Engineer: The target is an acetyltransferase, a ribosomal protein N-acetylase, with this sequence: MNIREIQLKDNERMAEIVREVIVEMGAPKVGTAYEDKALENLYETYNKERACYFVIEVEGEVVGGAGIAHLANEAETVCELQKMYFLGSTRGKGLGMKMMHTCLSKAQEFRYEQCYIETMPYMTDAQKLYKKAGFQYLDAPMGNTGHYSCPVWMLKKFI

The starting design is a 68-residue minibinder: MTLEEEKEKEKKEAYKLFRKNLTRLTKDPDFFEVFYNFRKAVNEAKTPAEAIKAFKKFKKWQLEVLNQ

Modelled complex:
């Protein structure tokens, strides 16, 4: 298992993974990451200041990823954990928590003070992971992620 | 009460009702379409009055579902 920063060569593979996971979970295609224009260009999207996307390899094959970036329409001290997806065949192996620690460590390195996430009600395993990582539920959304179909909002404060 | 204060009150009430009833409301077959349109209306609102209208409309829809 190896966690590394995304490279240009990973764009197509990550787009396939995200769309496969969203379909597998029964999520609506409209208003979720499925139609996100950035899926085809994840490397370019995260190749900017205070943003990073990581991929995780198992036996030399990319099987998931997650990223962090500034949360639009929020203070510069708030980031968002974005596009955290893993192939179903790789779940239950602790990959999610390892990726979570990597992303949260990078967020602190970038001097973010809080990390925000949006998710779906039926993604109960993901929500358990976020709670274990110190995220708490919010009553209302923050910022503007452009994803209008995610009705579960969580926040972790580093300080 | 100012319009900005009324907007904040309506926002708080709409989301409080929503969080309390999340499971039932998100299972309604119209939920994702209604929620998408609600979030879009709030994001595109140019005045507090437009946002207030969106929050009140979403609260009304929630009450209709909950009375079924």
């Amino acid at each position: 298992m190896n966690i590394r920063e995304i490279q240009l060569k990973d764009n197509e593979r990550m787009a396939e993974i995200v769309r496969e996971v969203i379909v597998e979970m029964g999520a609506p295609k409209v208003g979720t990451a499925y139609e996100d224009k950035a899926l085809e260009n994840l490397y370019e999207t995260y190749n900017k200041e205070r943003a990073c996307y990581f991929v995780i390899e198992v036996e030399g094959e990319v099987v998931g990823g997650a990223g962090i970036a500034h949360l639009a329409n929020e203070a510069e001290t708030v980031c968002e954990l974005q596009k955290m997806y893993f192939l179903g065949s790789t779940r239950g192996k602790g990959l999610g928590m390892k990726m979570m620690h990597t992303c949260l460590s990078k967020a602190q390195e970038f001097r973010y003070e809080q990390c925000y996430i949006e998710t779906m009600p039926y993604m109960t395993d993901a929500q358990k992971l976020y709670k274990k990582a110190g995220f708490q539920y919010l009553d209302a959304p923050m910022g503007n992620t452009g994803h209008y179909s995610c009705p579960v909002w969580m926040l972790k404060k580093f300080i | 009460m100012t319009l900005e204060e009324e907007k904040e009150k309506e926002k708080k009430e709409a989301y409080k009702l929503f969080r309390k009833n999340l499971t039932r409301l998100t299972k309604d077959p119209d939920f994702f379409e209604v929620f998408y349109n609600f979030r879009k209306a709030v994001n595109e609102a140019k005045t507090p009055a437009e946002a207030i209208k969106a929050f009140k409309k979403f609260k009304k829809w929630q009450l209709e579902v909950l009375n079924q």

How does it sit?

Analyst: Two helices lie against a target surface made mostly of loops. On helix 1, binder Y15 and F18 meet target W153 and nearby prolines. On helix 2, binder F35, Y36, R39, K40 and N43 gather around target Y148. All structures and binding changes here are computed predictions, unconfirmed by measurement.

Engineer: The first trial makes R19K, Y36I and R39M. Binder R19 touches target D139, Y36 touches target V30, G31 and Y148, and R39 touches target P141 and Y148. What happens?

Analyst: The variant is predicted to bind far more weakly than the parent sequence, meaning the best design so far. It has no reliable pose, so contacts cannot say which edit matters.

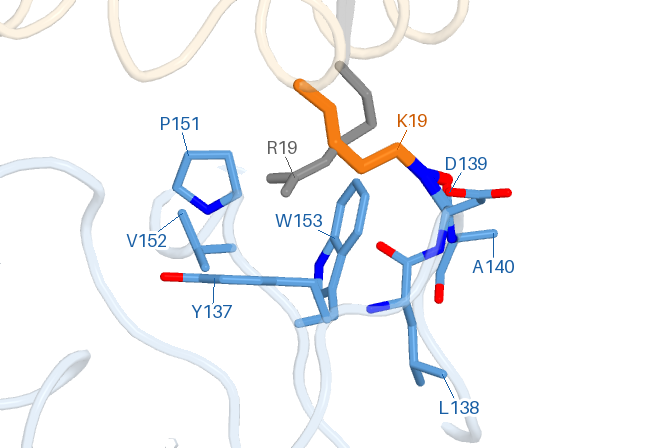
R19K near target D139 and W153, with the old side chain gray, the new one orange and target residues blue. Each close-up shows one of several predicted models, with close polar atoms joined by dashes; the text follows the consensus of the predictions, so the two can differ.

Engineer: What about Y15F, F18R and K40M? Y15 rests on target A140, P141 and W153, F18 on target P151 and W153, and K40 on target Y148.

Analyst: The set is predicted to be strongly deleterious, and its placement is uncertain. Arginine may fit poorly against nonpolar proline and tryptophan rings, but its effect isn't isolated.

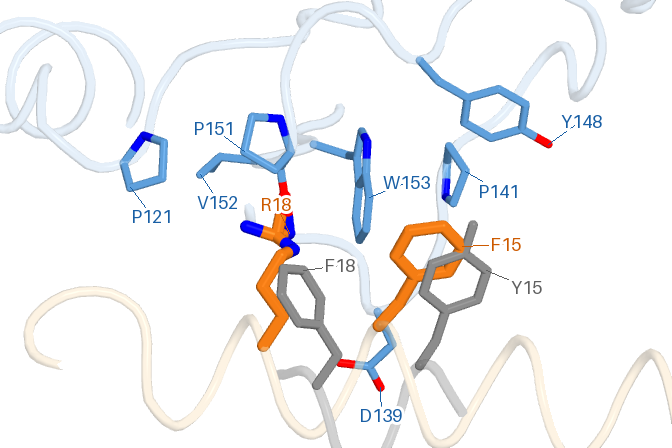
Y15F and F18R near target P141, P151 and W153.

Engineer: F35Y adds a hydroxyl to the ring lying against target Y148, S149, P151 and W153. How does that fare?

Analyst: It is predicted to be beneficial and enters the parent sequence. Tyrosine still touches target Y148 and P151 and hydrogen-bonds to W153, probably adding a polar anchor while preserving aromatic packing. Binder R19 also gains a salt bridge and backbone hydrogen bond with target D139, plus contact with W153.

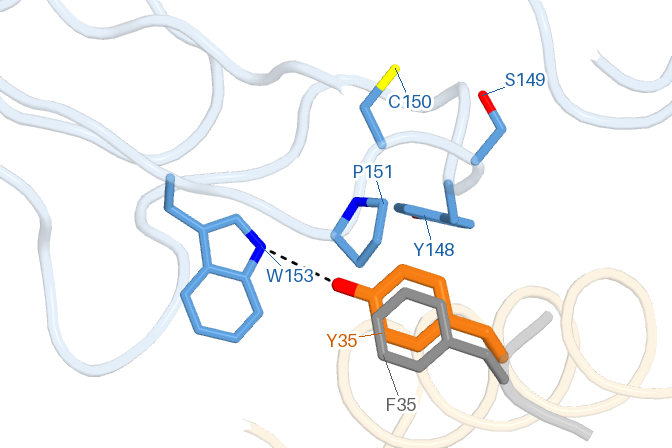
F35Y beside target Y148, P151 and W153.

Engineer: And Y15W, L22M and R39E? Y15 meets target A140, P141 and W153, and L22, on helix 1, meets target P121 and P151. R39 now forms a salt bridge with target E118.

Analyst: This is expected to be a much weaker binder, with no dependable pose. Glutamate could repel target E118, though the helix 1 edits may also contribute.

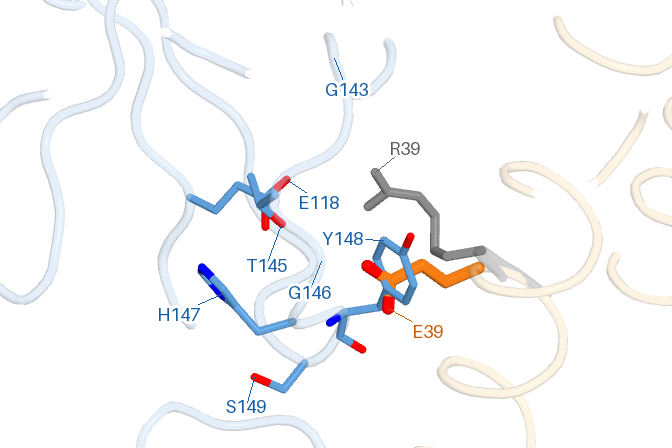
R39E overlaid on the parent's pose, near target E118 and Y148.

Engineer: Take Y15L, Y35F and N43M. Y15 covers target A140, P141 and W153, Y35 hydrogen-bonds to target W153, and N43 touches target N144 and hydrogen-bonds to Y148.

Analyst: That design is predicted to bind far worse and cannot be placed with confidence. It removes an aromatic ring and several hydrogen-bonding groups, any of which might matter.

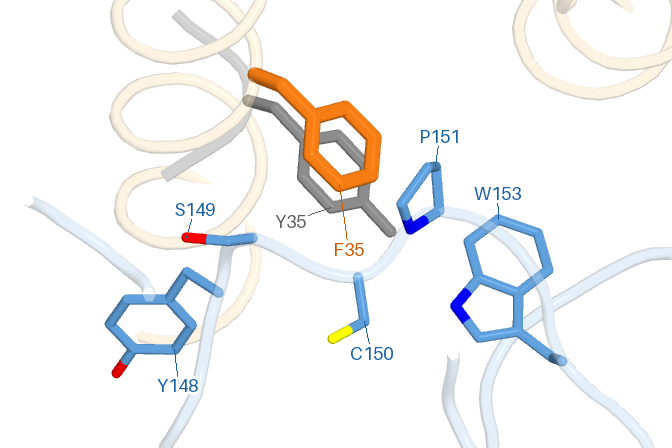
Y35F beside target S149, P151 and W153.

Engineer: What of T26Y with F32N? T26, on helix 1, touches target P121, while F32, on helix 2, touches target P28, M120 and S149.

Analyst: The variant is predicted to bind more tightly, so both edits carry forward. Y26 stays on target P121, and N32 keeps only target P28. A broad ring may cover proline better than threonine does, but this trial cannot divide the credit.

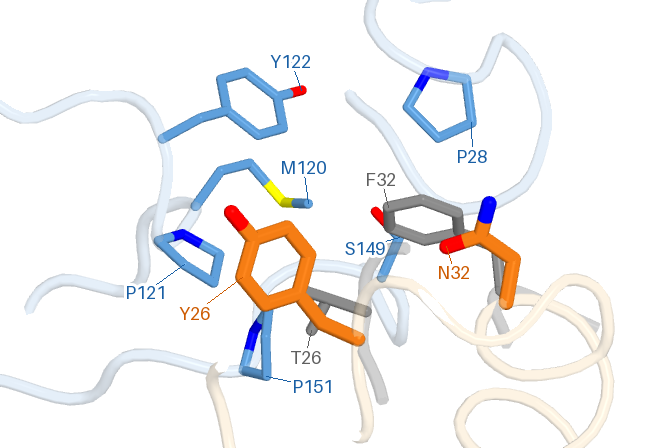
T26Y and F32N near target P28, M120, P121 and S149.

Engineer: Suppose N32F restores phenylalanine where asparagine touches only target P28.

Analyst: That is predicted to be neutral, and N32 stays. The ring regains target M120 and S149, while binder Y35 loses target S149 and binder Y36 loses target G31. Since either residue serves here, T26Y probably supplies the preceding gain.

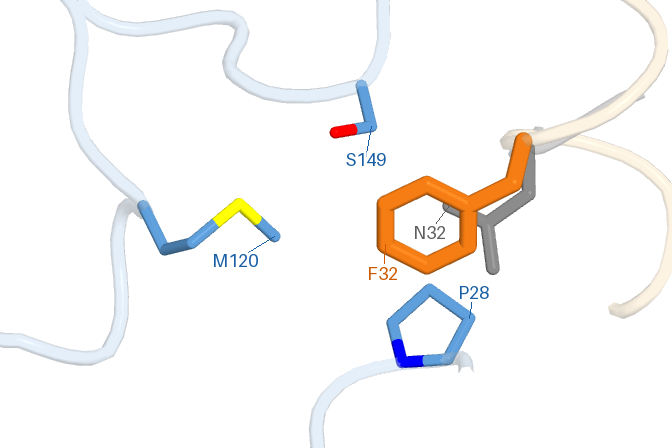
N32F beside target P28, M120 and S149.

Engineer: How about Y26Q, Y36H and K40Q? Y26 lies on target P121, Y36 on target G31 and Y148, and K40 on target Y148.

Analyst: Together they are predicted to be deleterious. Q26 and Q40 keep their partners, while H36 retains only target Y148. Losing the ring over target P121 is a plausible cause, though not an isolated one.

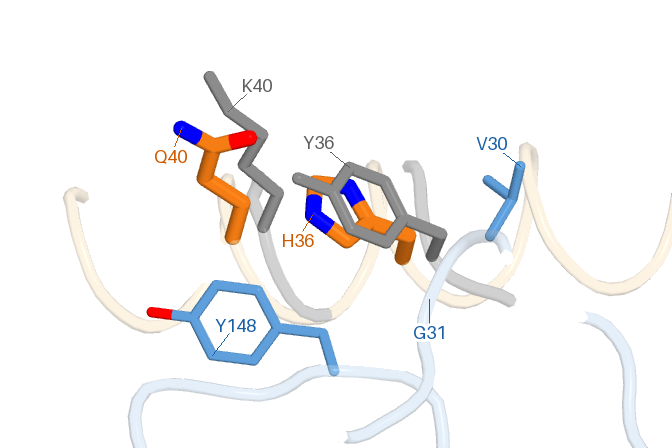
Y36H and K40Q near target V30, G31 and Y148.

Engineer: What does Y35F do alone? Y35 contacts target Y148, S149 and P151 and hydrogen-bonds to W153.

Analyst: The variant is predicted to bind more weakly. Phenylalanine touches all those residues and target C150, but cannot make the hydrogen bond. Binder Y36 gains target V30, while R39 loses its bridge to target E118 and N43 loses target N144. The hydroxyl seems worth more than extra packing, perhaps because it positions helix 2.

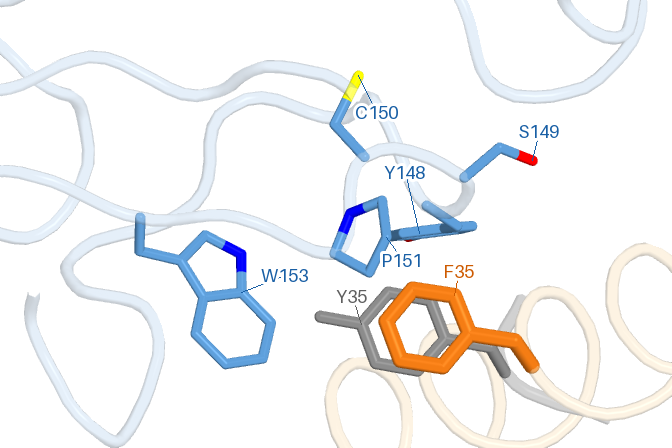
Y35F among target Y148, C150, P151 and W153.

Engineer: And the same substitution next door, Y36F, where tyrosine meets target G31 and Y148?

Analyst: It is predicted to be neutral, so the parent sequence keeps Y36. Phenylalanine holds target Y148 and lets go of G31, suggesting that this hydroxyl adds little.

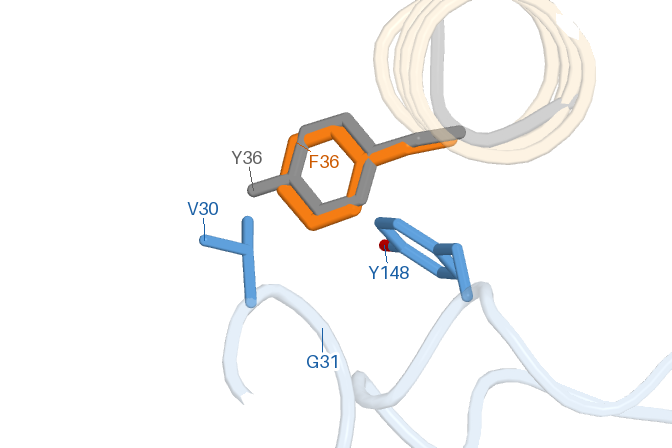
Y36F beside target V30, G31 and Y148.

Engineer: Consider F18M and L22P. F18 sits against target P151 and W153, and L22 against target P121 and P151.

Analyst: The pair is predicted to be strongly deleterious, and no trustworthy pose emerges. Proline lacks the backbone hydrogen that a helix uses for bonding and may distort helix 1. Losing the F18 ring could add to that.

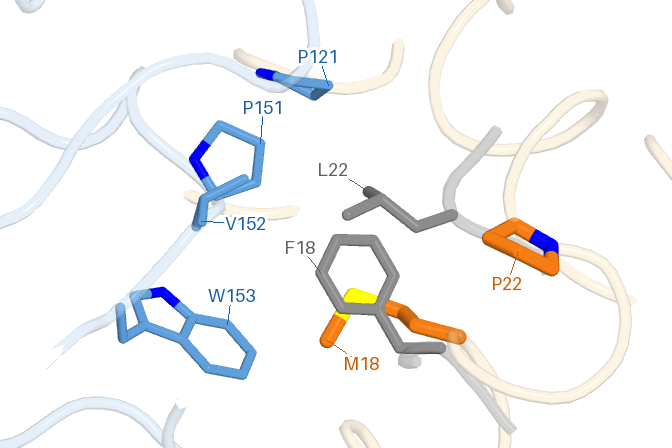
F18M and L22P overlaid on the parent's pose, near target P121, P151 and W153.

Engineer: What about R19T and L22D? R19 pairs with target D139 and touches W153, while L22 contacts target P121 and P151.

Analyst: This variant is predicted to bind much worse, with its position unresolved. Burying aspartate against two prolines is probably costly, since neither can compensate its charge, but R19T may share the blame.

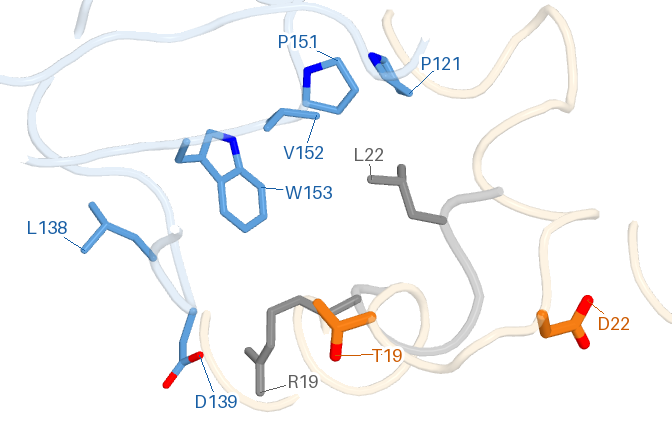
R19T and L22D overlaid on the parent's pose, near target P121, D139 and P151.

Engineer: And L22M with Y36I? L22 touches those same prolines, and Y36 touches target G31 and Y148.

Analyst: The result is expected to be a far weaker binder. M22 keeps target P121 but trades P151 for V152, and I36 touches only target Y148. Both new residues are hydrophobic, so shape probably matters at one or both sites.

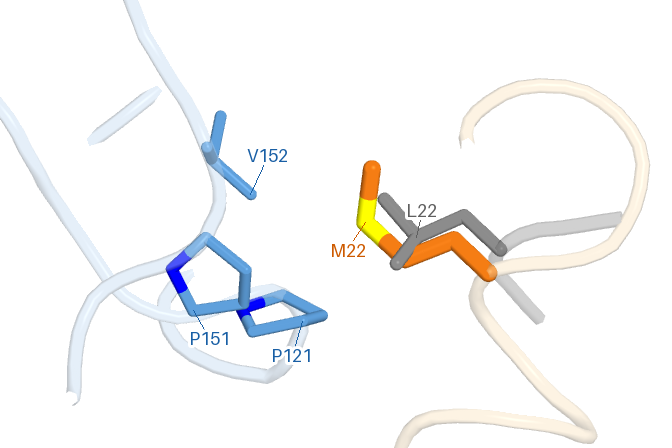
L22M near target P121, P151 and V152.

Engineer: How do F18V and K40Y fare? F18 leans on target P151 and W153, and K40 on target Y148.

Analyst: They are predicted to be deleterious. V18 reaches only target W153, and Y40 stays on target Y148. Binder Y26 gains target M120 and P151, while binder R19 loses target W153. Valine may be too short to fill the ring's space, although K40Y could contribute.

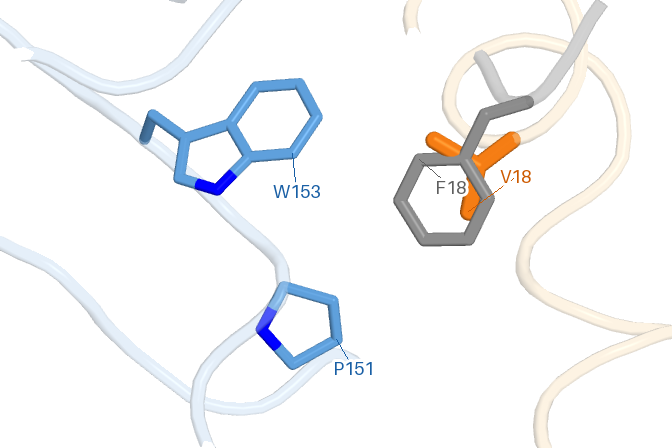
F18V beside target P151 and W153.

Engineer: Take R19T, F31L and N43L. R19 pairs with target D139 and touches W153, F31 on helix 2 touches target P151, and N43 now hydrogen-bonds to target N144 and touches Y148.

Analyst: The design is predicted to bind far more weakly. T19 keeps only target W153, L31 makes no lasting contact, and L43 keeps its neighbours without the hydrogen bond. Binder R39 also loses its bridge to target E118. The losses are too scattered to single out one edit.

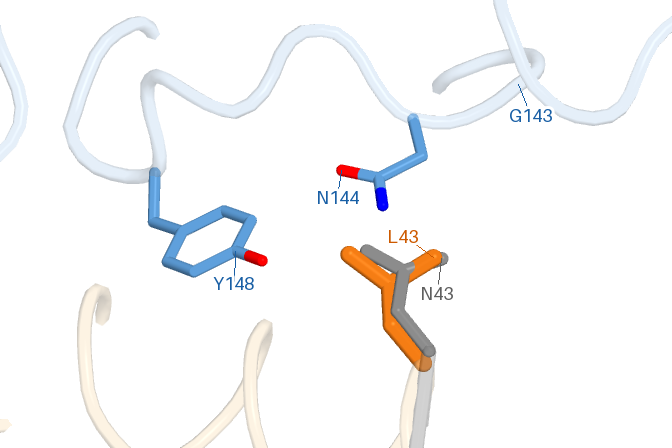
N43L near target G143, N144 and Y148.

Engineer: What of Y15K, Y35M and R39L? Y15 rests on target A140, P141 and W153, Y35 hydrogen-bonds to target W153, and R39 bridges to target E118.

Analyst: These are predicted to be strongly deleterious, leaving no credible pose. Removing two rings around target W153 along with the salt bridge probably strips away too much of the interface.

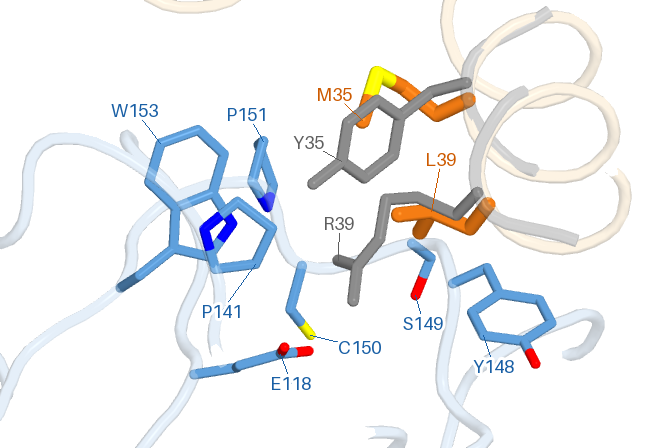
R39L and Y35M overlaid on the parent's pose, near target E118, Y148 and W153.

Engineer: And R19H with Y36F? R19 touches target W153 and binds both the side chain and backbone of D139. Y36 meets target G31 and Y148.

Analyst: This is expected to be a much weaker binder. H19 keeps the packing and backbone hydrogen bond but lacks the salt bridge, and F36 keeps only target Y148. Y36F alone is predicted to be neutral, which points to histidine, though the contacts cannot distinguish lost charge from an awkward fit.

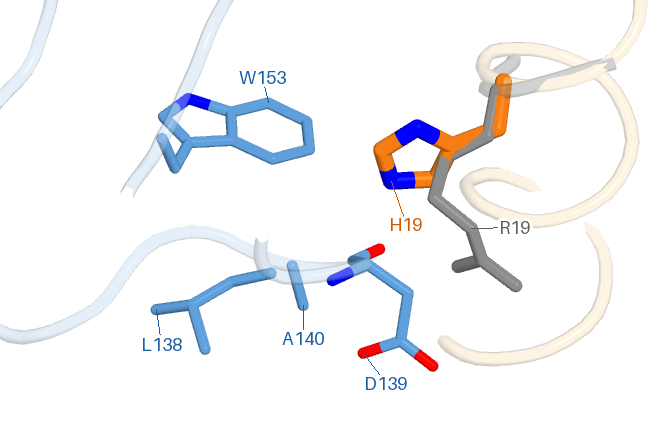
R19H beside target D139 and W153.

Engineer: What do Y26L and Y35L do? Y26 lies on target P121, while Y35 touches target Y148, S149 and P151 and hydrogen-bonds to W153.

Analyst: The pair is predicted to be strongly deleterious. L26 stays on target P121, but L35 loses target Y148 and the bond to W153. Binder R19 trades its packing and salt bridge with target D139 for a hydrogen bond to the backbone of target P151, and binder L22 loses target P121. Leucine probably cannot stand in for the ring at one or both sites.

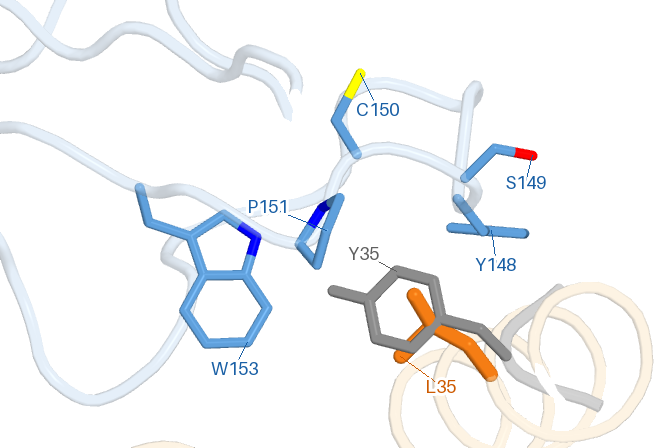
Y35L beside target Y148, P151 and W153.

Engineer: How about R19V, D30G and N43I? R19 pairs with target D139 and touches W153, binder D30 has no persistent target partner, and N43 hydrogen-bonds to target N144 and touches Y148.

Analyst: The variant is predicted to bind better, and all three edits carry forward. V19 rests on target D139 and W153, and I43 on target N144 and Y148, both without the former polar bonds. G30 still has no steady partner. Branched nonpolar side chains may fit these spots well, but the contacts don't explain the gain, and no edit is isolated.

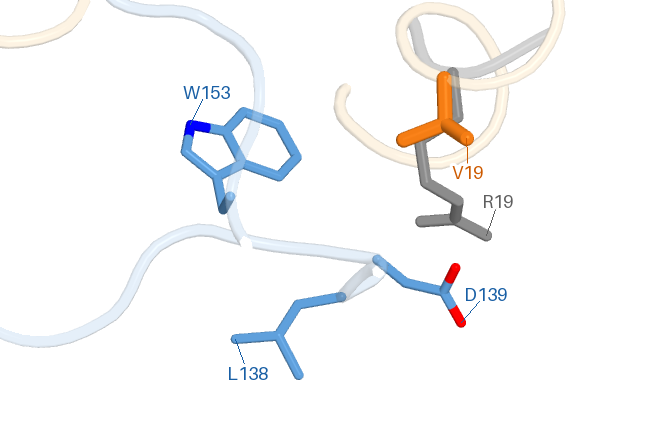
R19V beside target L138, D139 and W153.

Engineer: Which design is best overall?

Analyst: It carries R19V, T26Y, D30G, F32N, F35Y and N43I, has a confidently modelled interface, and is predicted to bind far more tightly than the starting design. Its sequence is: MTLEEEKEKEKKEAYKLFVKNLTRLYKDPGFNEVYYNFRKAVIEAKTPAEAIKAFKKFKKWQLEVLNQ

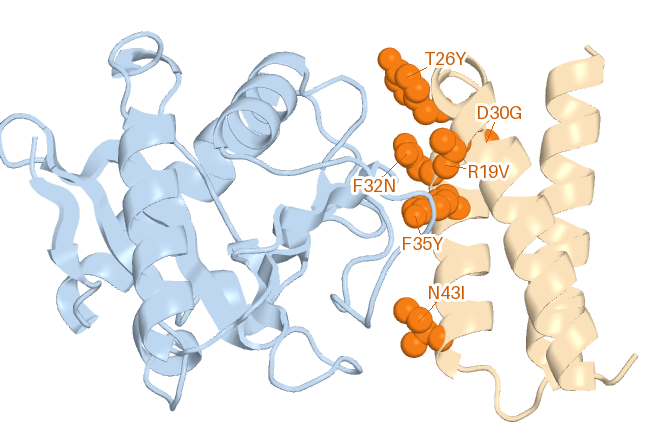
The final complex, with the target pale blue, the binder pale orange and the side chains that differ from the start as orange spheres.

Engineer: So what does this target want from a binder?

Analyst: The predictions favor aromatic and nonpolar side chains over target Y148, W153 and the nearby prolines. The clearest preference is for tyrosine at binder position 35, whose ring packs while its hydroxyl bonds to target W153. They also favor binder Y26 over target P121, and keeping binder Y15, F18, L22 and F31 on the proline and tryptophan surface, with R39 bridging to target E118, though that evidence comes from combined edits.

Binder position 36 accepts tyrosine or phenylalanine, and position 32 asparagine or phenylalanine. Valine at 19 and isoleucine at 43 do well together with G30, so polar bonds there seem dispensable, although other replacements at those sites appear only in variants predicted to bind worse. The predictions argue against losing the Y35 hydroxyl and, less directly, against swapping the central rings for smaller side chains, putting charge at 15, 18 or 22, placing proline in helix 1, or removing the positive charge at 39.